# Minibinder replacements against ribosomal silencing factor RsfS

The target was ribosomal silencing factor RsfS from a Chloroflexota bacterium.

Target sequence: MERPRRVKSPRKLPRKAEPQGILDFAHLAIDAVESKKGSAIVLLDVRNLSMFTDYFLICSGESERQIKAIAGGVQEALDTGGLRRLGHEGSAESGWVLLDYGDLMVHIFAPEQRDYYDLEELWKEAPRVVTIQ

Starting binder sequence: MTFKEQLLDHLKKIMTVDKEDIQKLYNDFLDLEKEIIEAGEDKLAPAIKVIEKIFLRKIKFLQ

Here is the predicted structure of the unmutated complex.
């Protein structure tokens, strides 16, 4: 007797009115950042730079508490939309958080750390799909 | 070159590194991490973890 039920890979819900591609998820993340009063939002298209991902979303939070709120808001919005998080690195205390969603990577910085690392200069050749002050 | 500049230089090289060279580049990054720790630059440790995640993603991508 075979197992009565194979373990199926989790299916995401149908997407007829839901996000359909990684850019739709990026816009959900941007909305979440804005809802938590995050600022200086940049979405970089890195697909043509031989990178392991398609987009970087970079934004700022003014305090450790706000950075935590932004990270939580992004995670909630993307989970509800059906995009699974693959990793969470850094910390709000350090001023740099990375949320890894595979084809989208979300960088949340304190302003001082954002200026210090200046990742946008590193990838200055990437088209800026979104820029929000 | 500051430790920050060296870390970002490694991150920039991830953009163009191929399968033949990725292991060497990662080993060089690990040597840099060790050097930073020995210098007592503890404030860079969280950034090192973020950059290491990016390295590991690139390694997996090139497999």
């Amino acid at each position: 007797m075979e197992r009565p039920r194979r373990v199926k890979s989790p299916r995401k819900l149908p997407r007829k009115a839901e996000p359909q591609g990684i850019l739709d998820f990026a816009h959900l993340a941007i909305d979440a950042v804005e809802s938590k009063k995050g600022s200086a939002i940049v979405l970089l298209d890195v697909r043509n730079l031989s990178m392991f991902t398609d987009y970087f979303l970079i934004c700022s939070g003014e305090s450790e508490r706000q950075i935590k709120a932004i990270a939580g808001g992004v995670q909630e919005a993307l989970d509800t939309g059906g995009l699974r998080r693959l990793g969470h690195e850094g910390s709000a205390e350090s001023g740099w958080v990375l949320l890894d969603y595979g084809d989208l990577m979300v960088h949340i910085f304190a302003p001082e750390q954002r200026d210090y690392y200046d990742l946008e200069e590193l990838w200055k050749e990437a088209p800026r799909v979104v820029t929000i002050q | 070159m500051t430790f920050k500049e060296q870390l970002l230089d490694h991150l920039k090289k991830i953009m163009t590194v191929d399968k033949e060279d990725i292991q060497k580049l990662y080993n060089d990054f690990l040597d840099l991490e060790k050097e930073i720790i020995e210098a007592g630059e503890d404030k860079l440790a969280p950034a090192i973890k973020v950059i290491e995640k990016i390295f590991l993603r690139k390694i997996k991508f090139l497999q």

All structures and binding effects described here were predicted by computation, not measured.

## Helix 3 and its neighbours in helix 1

The first mutant changed binder isoleucine 51 to alanine and phenylalanine 61 to methionine. Ile51 had grazed target Trp96, and Phe61 had rested against target Phe52. The mutant ranked lower than the starting design, which remained the incumbent. It had no reliable pose, so the loss could not be traced to either replacement.

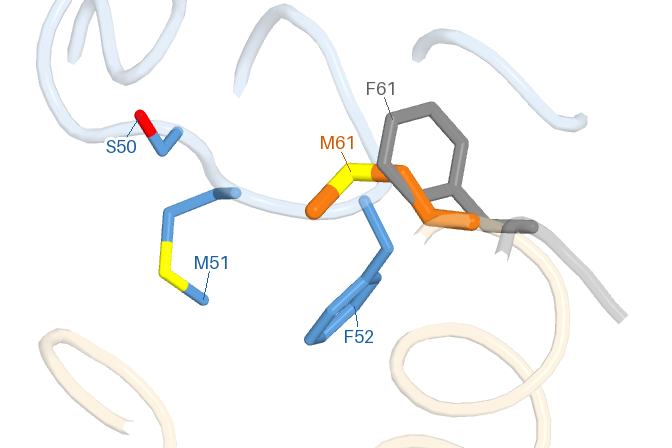
Phenylalanine 61 to methionine near target Ser50, Met51 and Phe52, with the old side chain gray, the new one orange and target residues blue. These views use one predicted model apiece and draw its polar contacts as dashes; the text counts only contacts that most of the models share.

The next mutant changed leucine 8 to tyrosine and arginine 57 to asparagine. Leu8, in helix 1, had touched target Tyr117. Arg57, in helix 3, had contacted target Phe52, formed a salt bridge with Asp100 and hydrogen-bonded to the Gly102 backbone. Predicted binding was reduced, and no dependable pose emerged. Crowding by tyrosine or asparagine's shorter reach may have contributed.

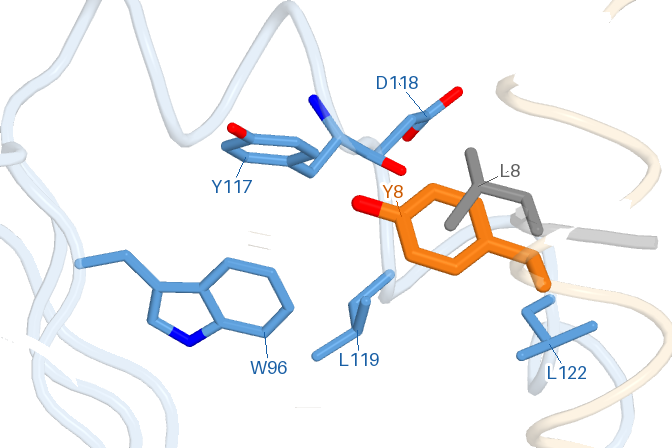
Leucine 8 to tyrosine near target Trp96, Tyr117, Leu119 and Leu122.

Proline 46 to arginine, at a position touching target Ser94, was paired with arginine 57 to glutamate, at the salt bridge to target Asp100. This mutant was inferior by the score and could not be placed with confidence. Glutamate might have repelled Asp100, although its effect was not isolated.

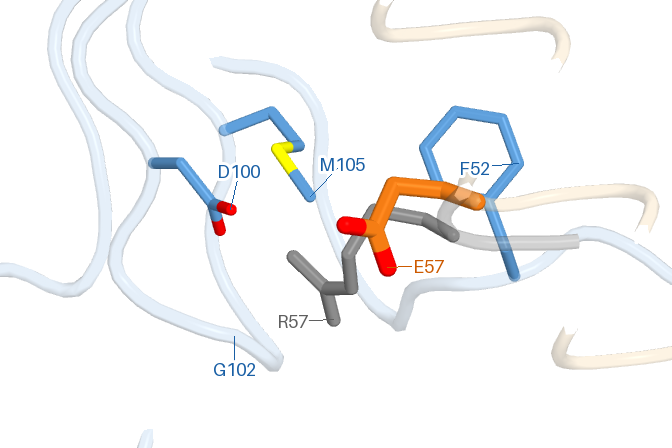
Arginine 57 to glutamate near target Phe52, Asp100 and Gly102.

Proline 46 to isoleucine was then combined with valine 50 to isoleucine. Pro46 had met target Ser94, while Val50 had lain over target Glu89, Trp96 and Leu98. The modelled interaction became much stronger, and this mutant became the incumbent. Both isoleucines kept those contacts, and Ile50 also reached target Gly90. Binder Ile54 gained target Leu98, whereas binder Lys53 lost its salt bridge to Asp100. Fuller nonpolar coverage of the target's strands probably helped, but the credit belonged to the pair.

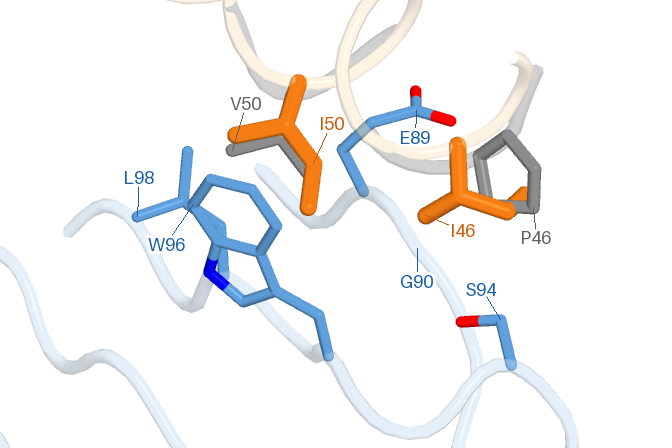
Proline 46 to isoleucine and valine 50 to isoleucine near target Glu89, Gly90, Ser94, Trp96 and Leu98.

## Around target Phe52 and Tyr116

Another mutant changed methionine 15 to valine and arginine 57 to tyrosine. Met15, in helix 1, had nestled among target Val46, Ser50, Phe52, Phe56 and Trp123. Arg57 had bridged to target Asp100 and bonded to the backbones of Phe52 and Gly102. The mutant ranked far lower than the incumbent and lacked a trustworthy pose. Valine may have been too short for the methionine's site, and tyrosine could not form the salt bridge.

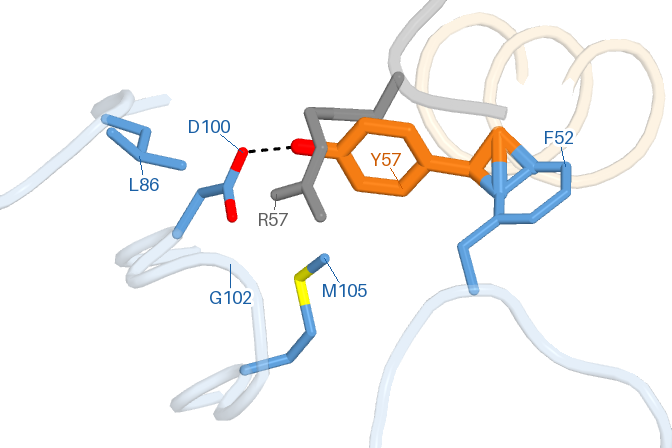
Arginine 57 to tyrosine near target Phe52, Leu86, Asp100 and Gly102.

Near the end of helix 3, lysine 58 to tryptophan accompanied phenylalanine 61 to tryptophan. Both original residues had touched target Phe52, and Phe61 had also met Met51. The pair underperformed badly in silico. Trp58 still met Phe52, but Trp61 made no stable target contact. Helix 1 gained backbone hydrogen bonds while losing packing at binder Leu11, Ile14 and Met15. The large rings may have disturbed how the two helices sat around the target's Phe52 loop.

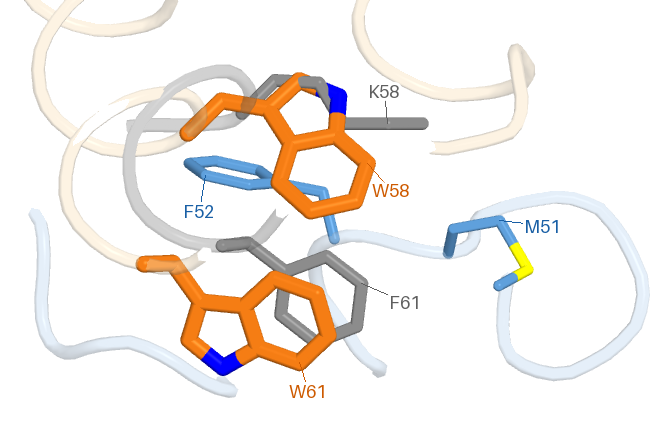
Lysine 58 to tryptophan and phenylalanine 61 to tryptophan near target Met51 and Phe52.

A single replacement, lysine 4 to methionine, altered a helix 1 residue that had lain against target Tyr116 and Tyr117 and hydrogen-bonded to the Tyr116 backbone. Predicted binding was greatly reduced. Methionine touched both rings but could not donate that bond, and binder Leu44 also lost target Tyr117. Lysine's terminal amine therefore seemed to help anchor this end of the helix.

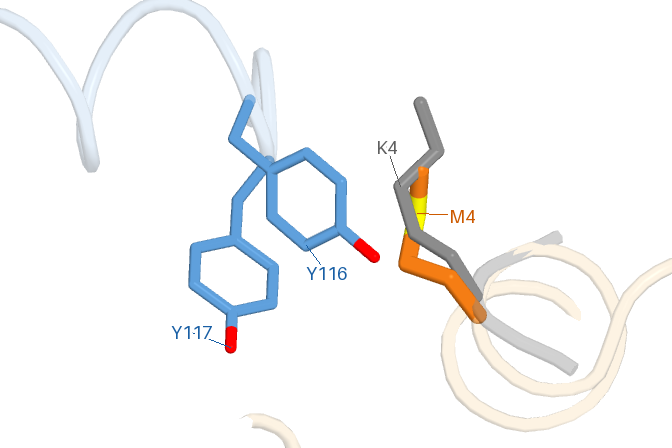
Lysine 4 to methionine near target Tyr116 and Tyr117.

## The target's strands and the adjoining loop

Lysine 53 to tyrosine changed a helix 3 residue whose only contact in the incumbent was target Glu89. The mutant was far superior by the score and became the new incumbent. Tyr53 spread across target Gly87, Glu89, Leu98 and Asp100 and hydrogen-bonded to Asp100. Binder Ile46 gained target Trp96, although some neighbouring contacts lapsed. The flat ring probably suited the surface left open by glycine's lack of a side chain, while its hydroxyl supplied a polar partner for the aspartate.

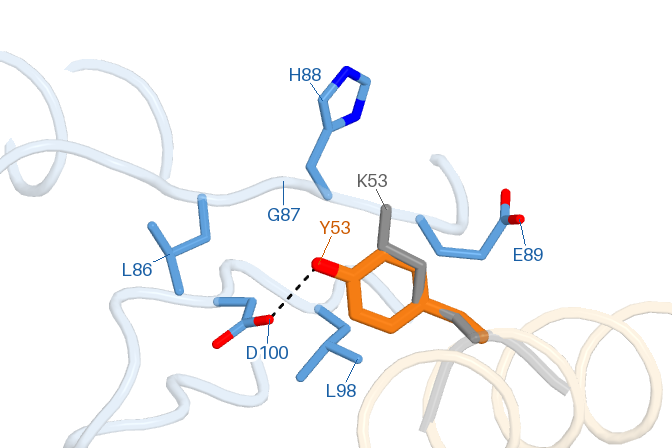
Lysine 53 to tyrosine near target Gly87, Glu89, Leu98 and Asp100.

Isoleucine 14 to phenylalanine was made together with isoleucine 50 to threonine. Ile14 had touched target Phe52, and Ile50 had covered target Glu89, Trp96 and Leu98. The modelled interaction became much weaker. Phe14 retained Phe52, but Thr50 lost Glu89, and binder Ile46 lost Trp96. A smaller, more polar residue at position 50 was a plausible cause, though this pair could not establish it.

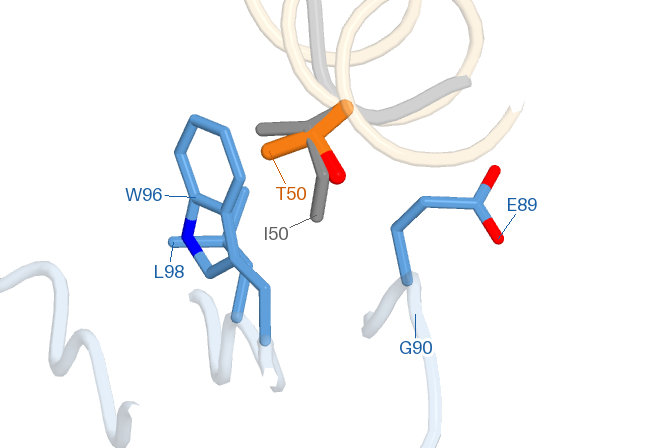
Isoleucine 50 to threonine near target Glu89, Trp96 and Leu98.

The following mutant carried leucine 11 to valine and tyrosine 53 to arginine. Leu11 had packed against target Leu122 and Trp123, and Tyr53 had spanned target Gly87, Glu89, Leu98 and Asp100. It ranked far below the incumbent. Both new residues kept those partners, and Arg53 formed salt bridges with Glu89 and Asp100, but binder Lys12 and Met15 lost contacts. The charge pairs apparently could not offset the missing ring, the shorter side chain at position 11, or both.

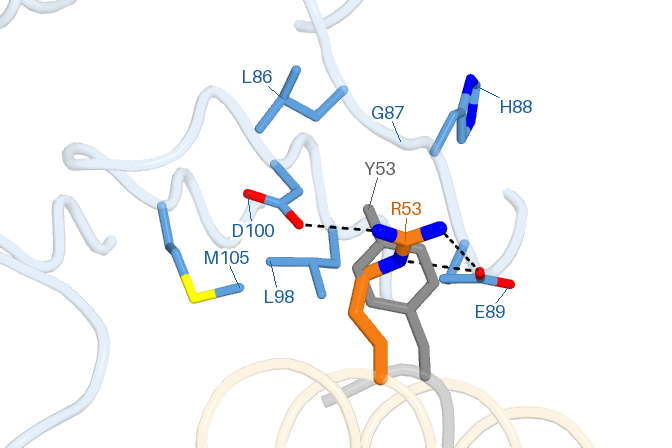
Tyrosine 53 to arginine near target Gly87, Glu89, Leu98 and Asp100.

Methionine 15 to glutamine was combined with isoleucine 46 to methionine. Met15 had occupied the largely nonpolar site around target Val46, Phe52, Phe56 and Trp123, and Ile46 had touched target Gly90, Ser94 and Trp96. Predicted binding fell sharply. The binder shifted: Gln15 met target Leu49, Ser50 and Met51, bonding to the Leu49 backbone, while Met46 met Trp96, Phe109 and Tyr117. Binder Lys4 left both target tyrosines. Glutamine's amide may have suited the nonpolar site poorly, though Met46 could also have contributed.

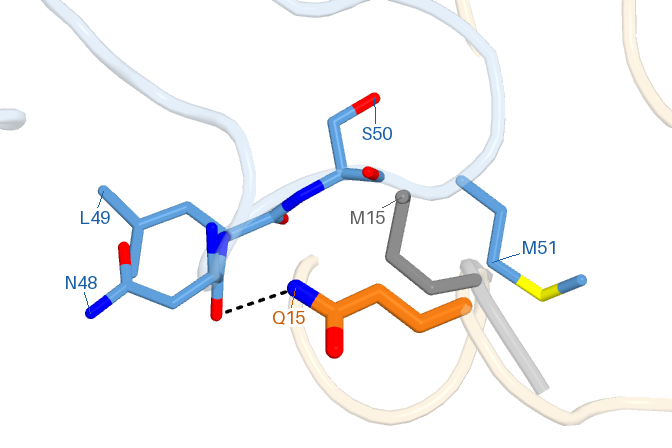
Methionine 15 to glutamine near target Leu49, Ser50 and Met51, with the incumbent superposed on the mutant's pose.

Isoleucine 50 to threonine was next made alone, at the position over target Glu89, Trp96 and Leu98. The mutant was far inferior by the score. The binder moved, leaving Thr50 only brushing target Phe56, His107 and Leu119, and binder Lys4 lost target Tyr116 and Tyr117. This replacement thus sufficed for a large loss, suggesting that nonpolar bulk here helped hold the whole binder in register.

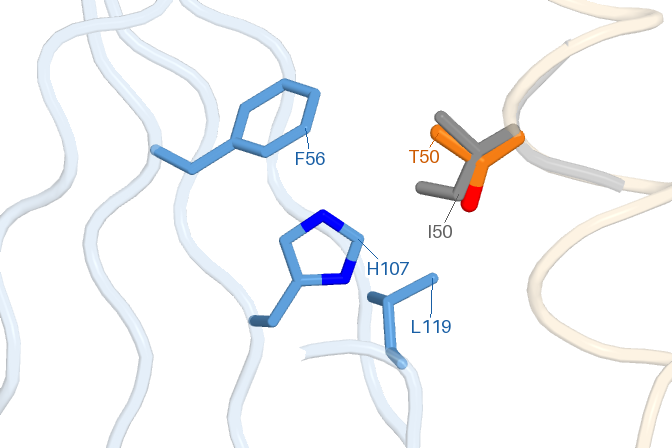
Isoleucine 50 to threonine near target Phe56, His107 and Leu119, with the incumbent superposed on the mutant's pose.

## Along helices 1 and 3

Lysine 43 to arginine was paired with isoleucine 46 to valine, early in helix 3. Lys43 had skimmed target Tyr116 and Tyr117, and Ile46 had contacted target Gly90, Ser94 and Trp96. Predicted binding was essentially unchanged, and the incumbent was retained. Arg43 met Tyr116 and formed a salt bridge with target Glu112, while Val46 kept Ser94 and Trp96. Either both changes mattered little or their effects cancelled.

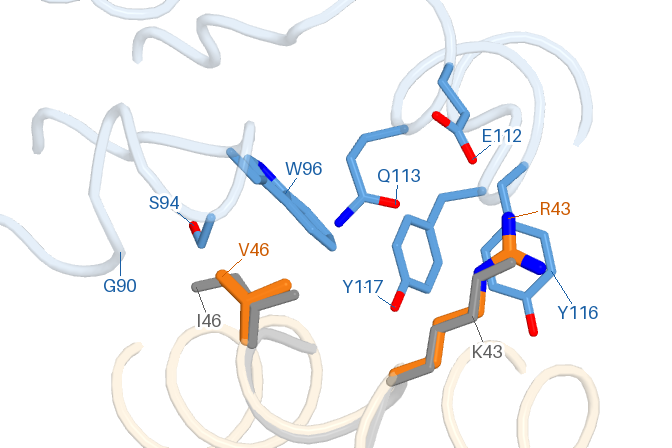
Lysine 43 to arginine and isoleucine 46 to valine near target Ser94, Trp96, Glu112 and Tyr116.

Threonine 16 to valine altered a helix 1 residue that had only brushed target Leu49. The mutant ranked about level with the incumbent and was not adopted. Valine remained just as marginal, so exchanging a hydroxyl for a methyl group probably buried little extra surface.

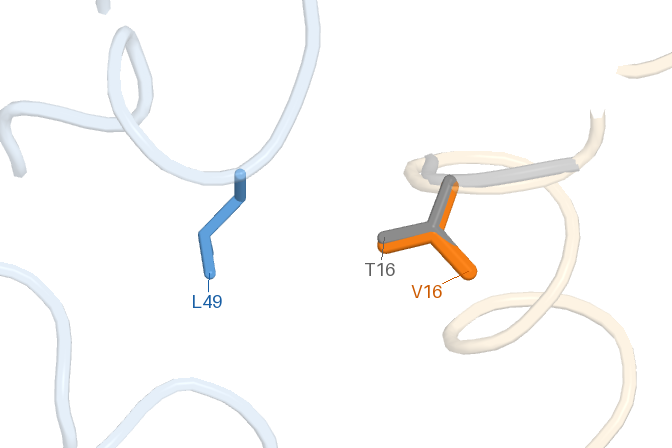
Threonine 16 to valine near target Leu49.

Lysine 49 to threonine shortened a helix 3 side chain lying against target Glu89. The modelled interaction stayed about as strong, and the incumbent stood. Threonine kept the contact. Lysine had formed no salt bridge there, which may explain why its charge was dispensable.

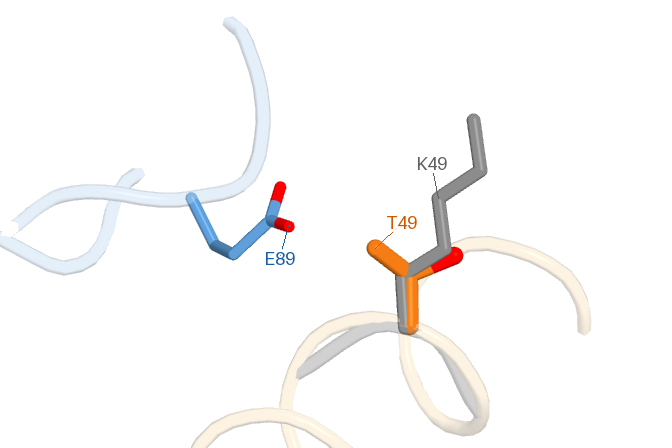
Lysine 49 to threonine near target Glu89.

Lysine 4 to histidine was combined with arginine 57 to phenylalanine. Lys4 had bonded to the target's Tyr116 backbone, and Arg57 to its Phe52 backbone and Asp100 side chain. The mutant greatly underperformed in silico and gave no credible pose. Disrupting polar links on both helices may have been responsible, but the two effects could not be separated.

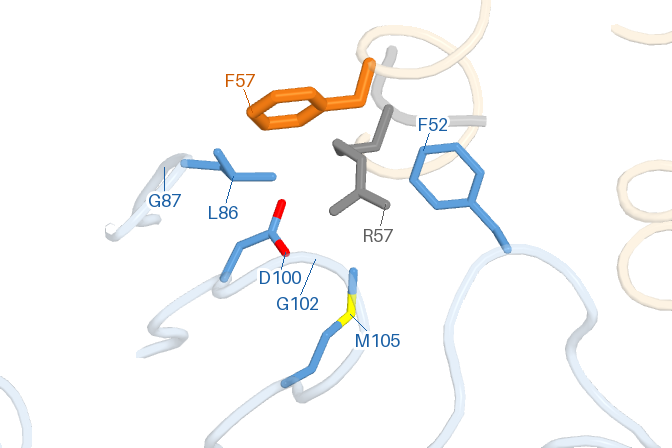
Arginine 57 to phenylalanine near target Phe52, Asp100 and Gly102.

Lysine 43 to glutamate accompanied arginine 57 to serine. Lys43 had lain at the fringe of target Tyr116 and Tyr117, and Arg57 had engaged target Phe52 and Asp100. The mutant was comparable by the score and was not carried forward. Glu43 grazed Tyr117, while Ser57 touched Phe52 and hydrogen-bonded to Asp100. The salt bridge thus appeared replaceable in this setting, so its loss alone need not have explained the earlier results at position 57.

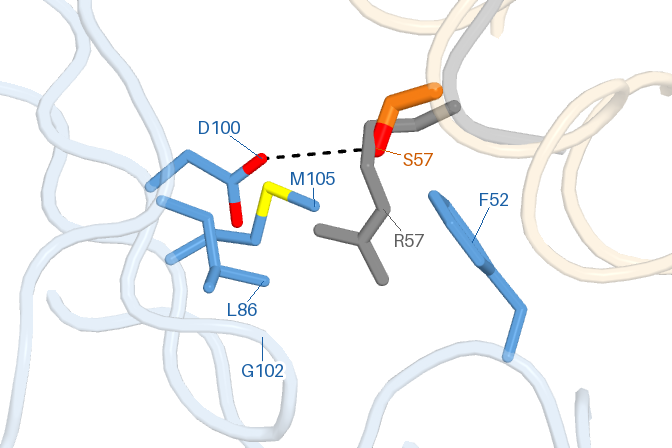
Arginine 57 to serine near target Phe52, Asp100 and Gly102.

Isoleucine 46 to tryptophan enlarged the residue facing target Gly90, Ser94 and Trp96. Predicted binding was about the same, and the incumbent was kept. Trp46 contacted target Gly90, Ser91 and Ser94, while binder Ala47 picked up Trp96. This edge of the site seemed open enough to accept a large ring without rewarding it.

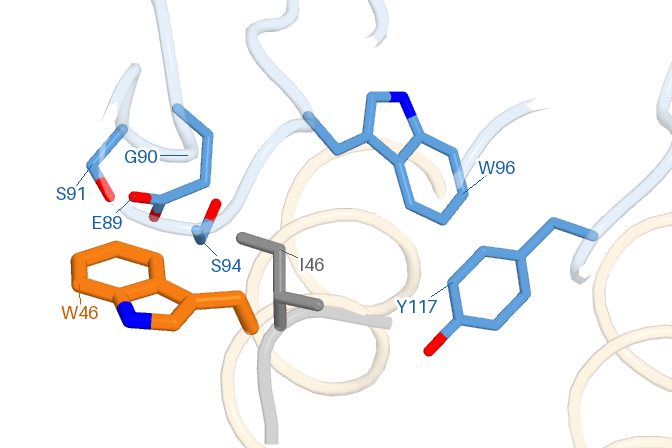
Isoleucine 46 to tryptophan near target Gly90, Ser91, Ser94 and Trp96.

## The complete interface

The best design carried proline 46 to isoleucine, valine 50 to isoleucine and lysine 53 to tyrosine. It ranked far higher than the starting design, and its interface was predicted with confidence.

Final binder sequence: MTFKEQLLDHLKKIMTVDKEDIQKLYNDFLDLEKEIIEAGEDKLAIAIKIIEYIFLRKIKFLQ

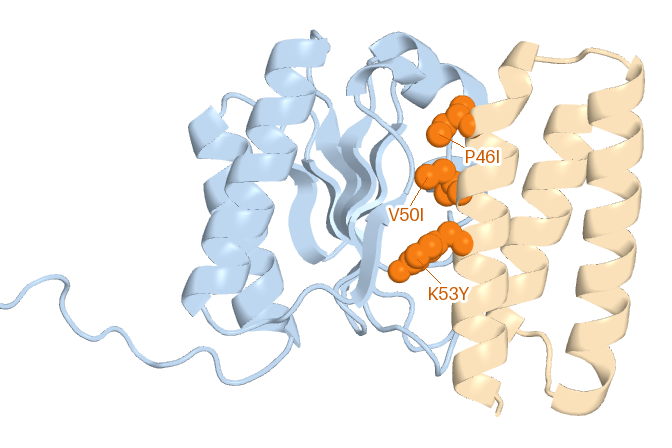
The final complex, with the target pale blue, the binder pale orange and side chains differing from the start shown as orange spheres.

The predictions favored a nonpolar isoleucine at binder position 50 over target Trp96 and Leu98, a tyrosine at 53 covering target Gly87 and bonding to Asp100, and a lysine at 4 reaching the target's Tyr116 backbone. Single replacements supported each of these. Paired replacements suggested, less firmly, keeping binder Met15 in its nonpolar site, Leu11 against target Leu122 and Trp123, and Phe61 against target Met51 and Phe52.

At binder position 57, arginine and serine both supplied a polar partner for target Asp100, whereas asparagine, glutamate and aromatic residues appeared only in lower-ranked pairs. Positions 16, 43 and 49 tolerated the changes tried, and position 46 accepted isoleucine, valine or tryptophan. The predictions argued against threonine at 50, removing the amine at 4, paired tryptophans at 58 and 61, and relying on added salt bridges in place of close nonpolar packing.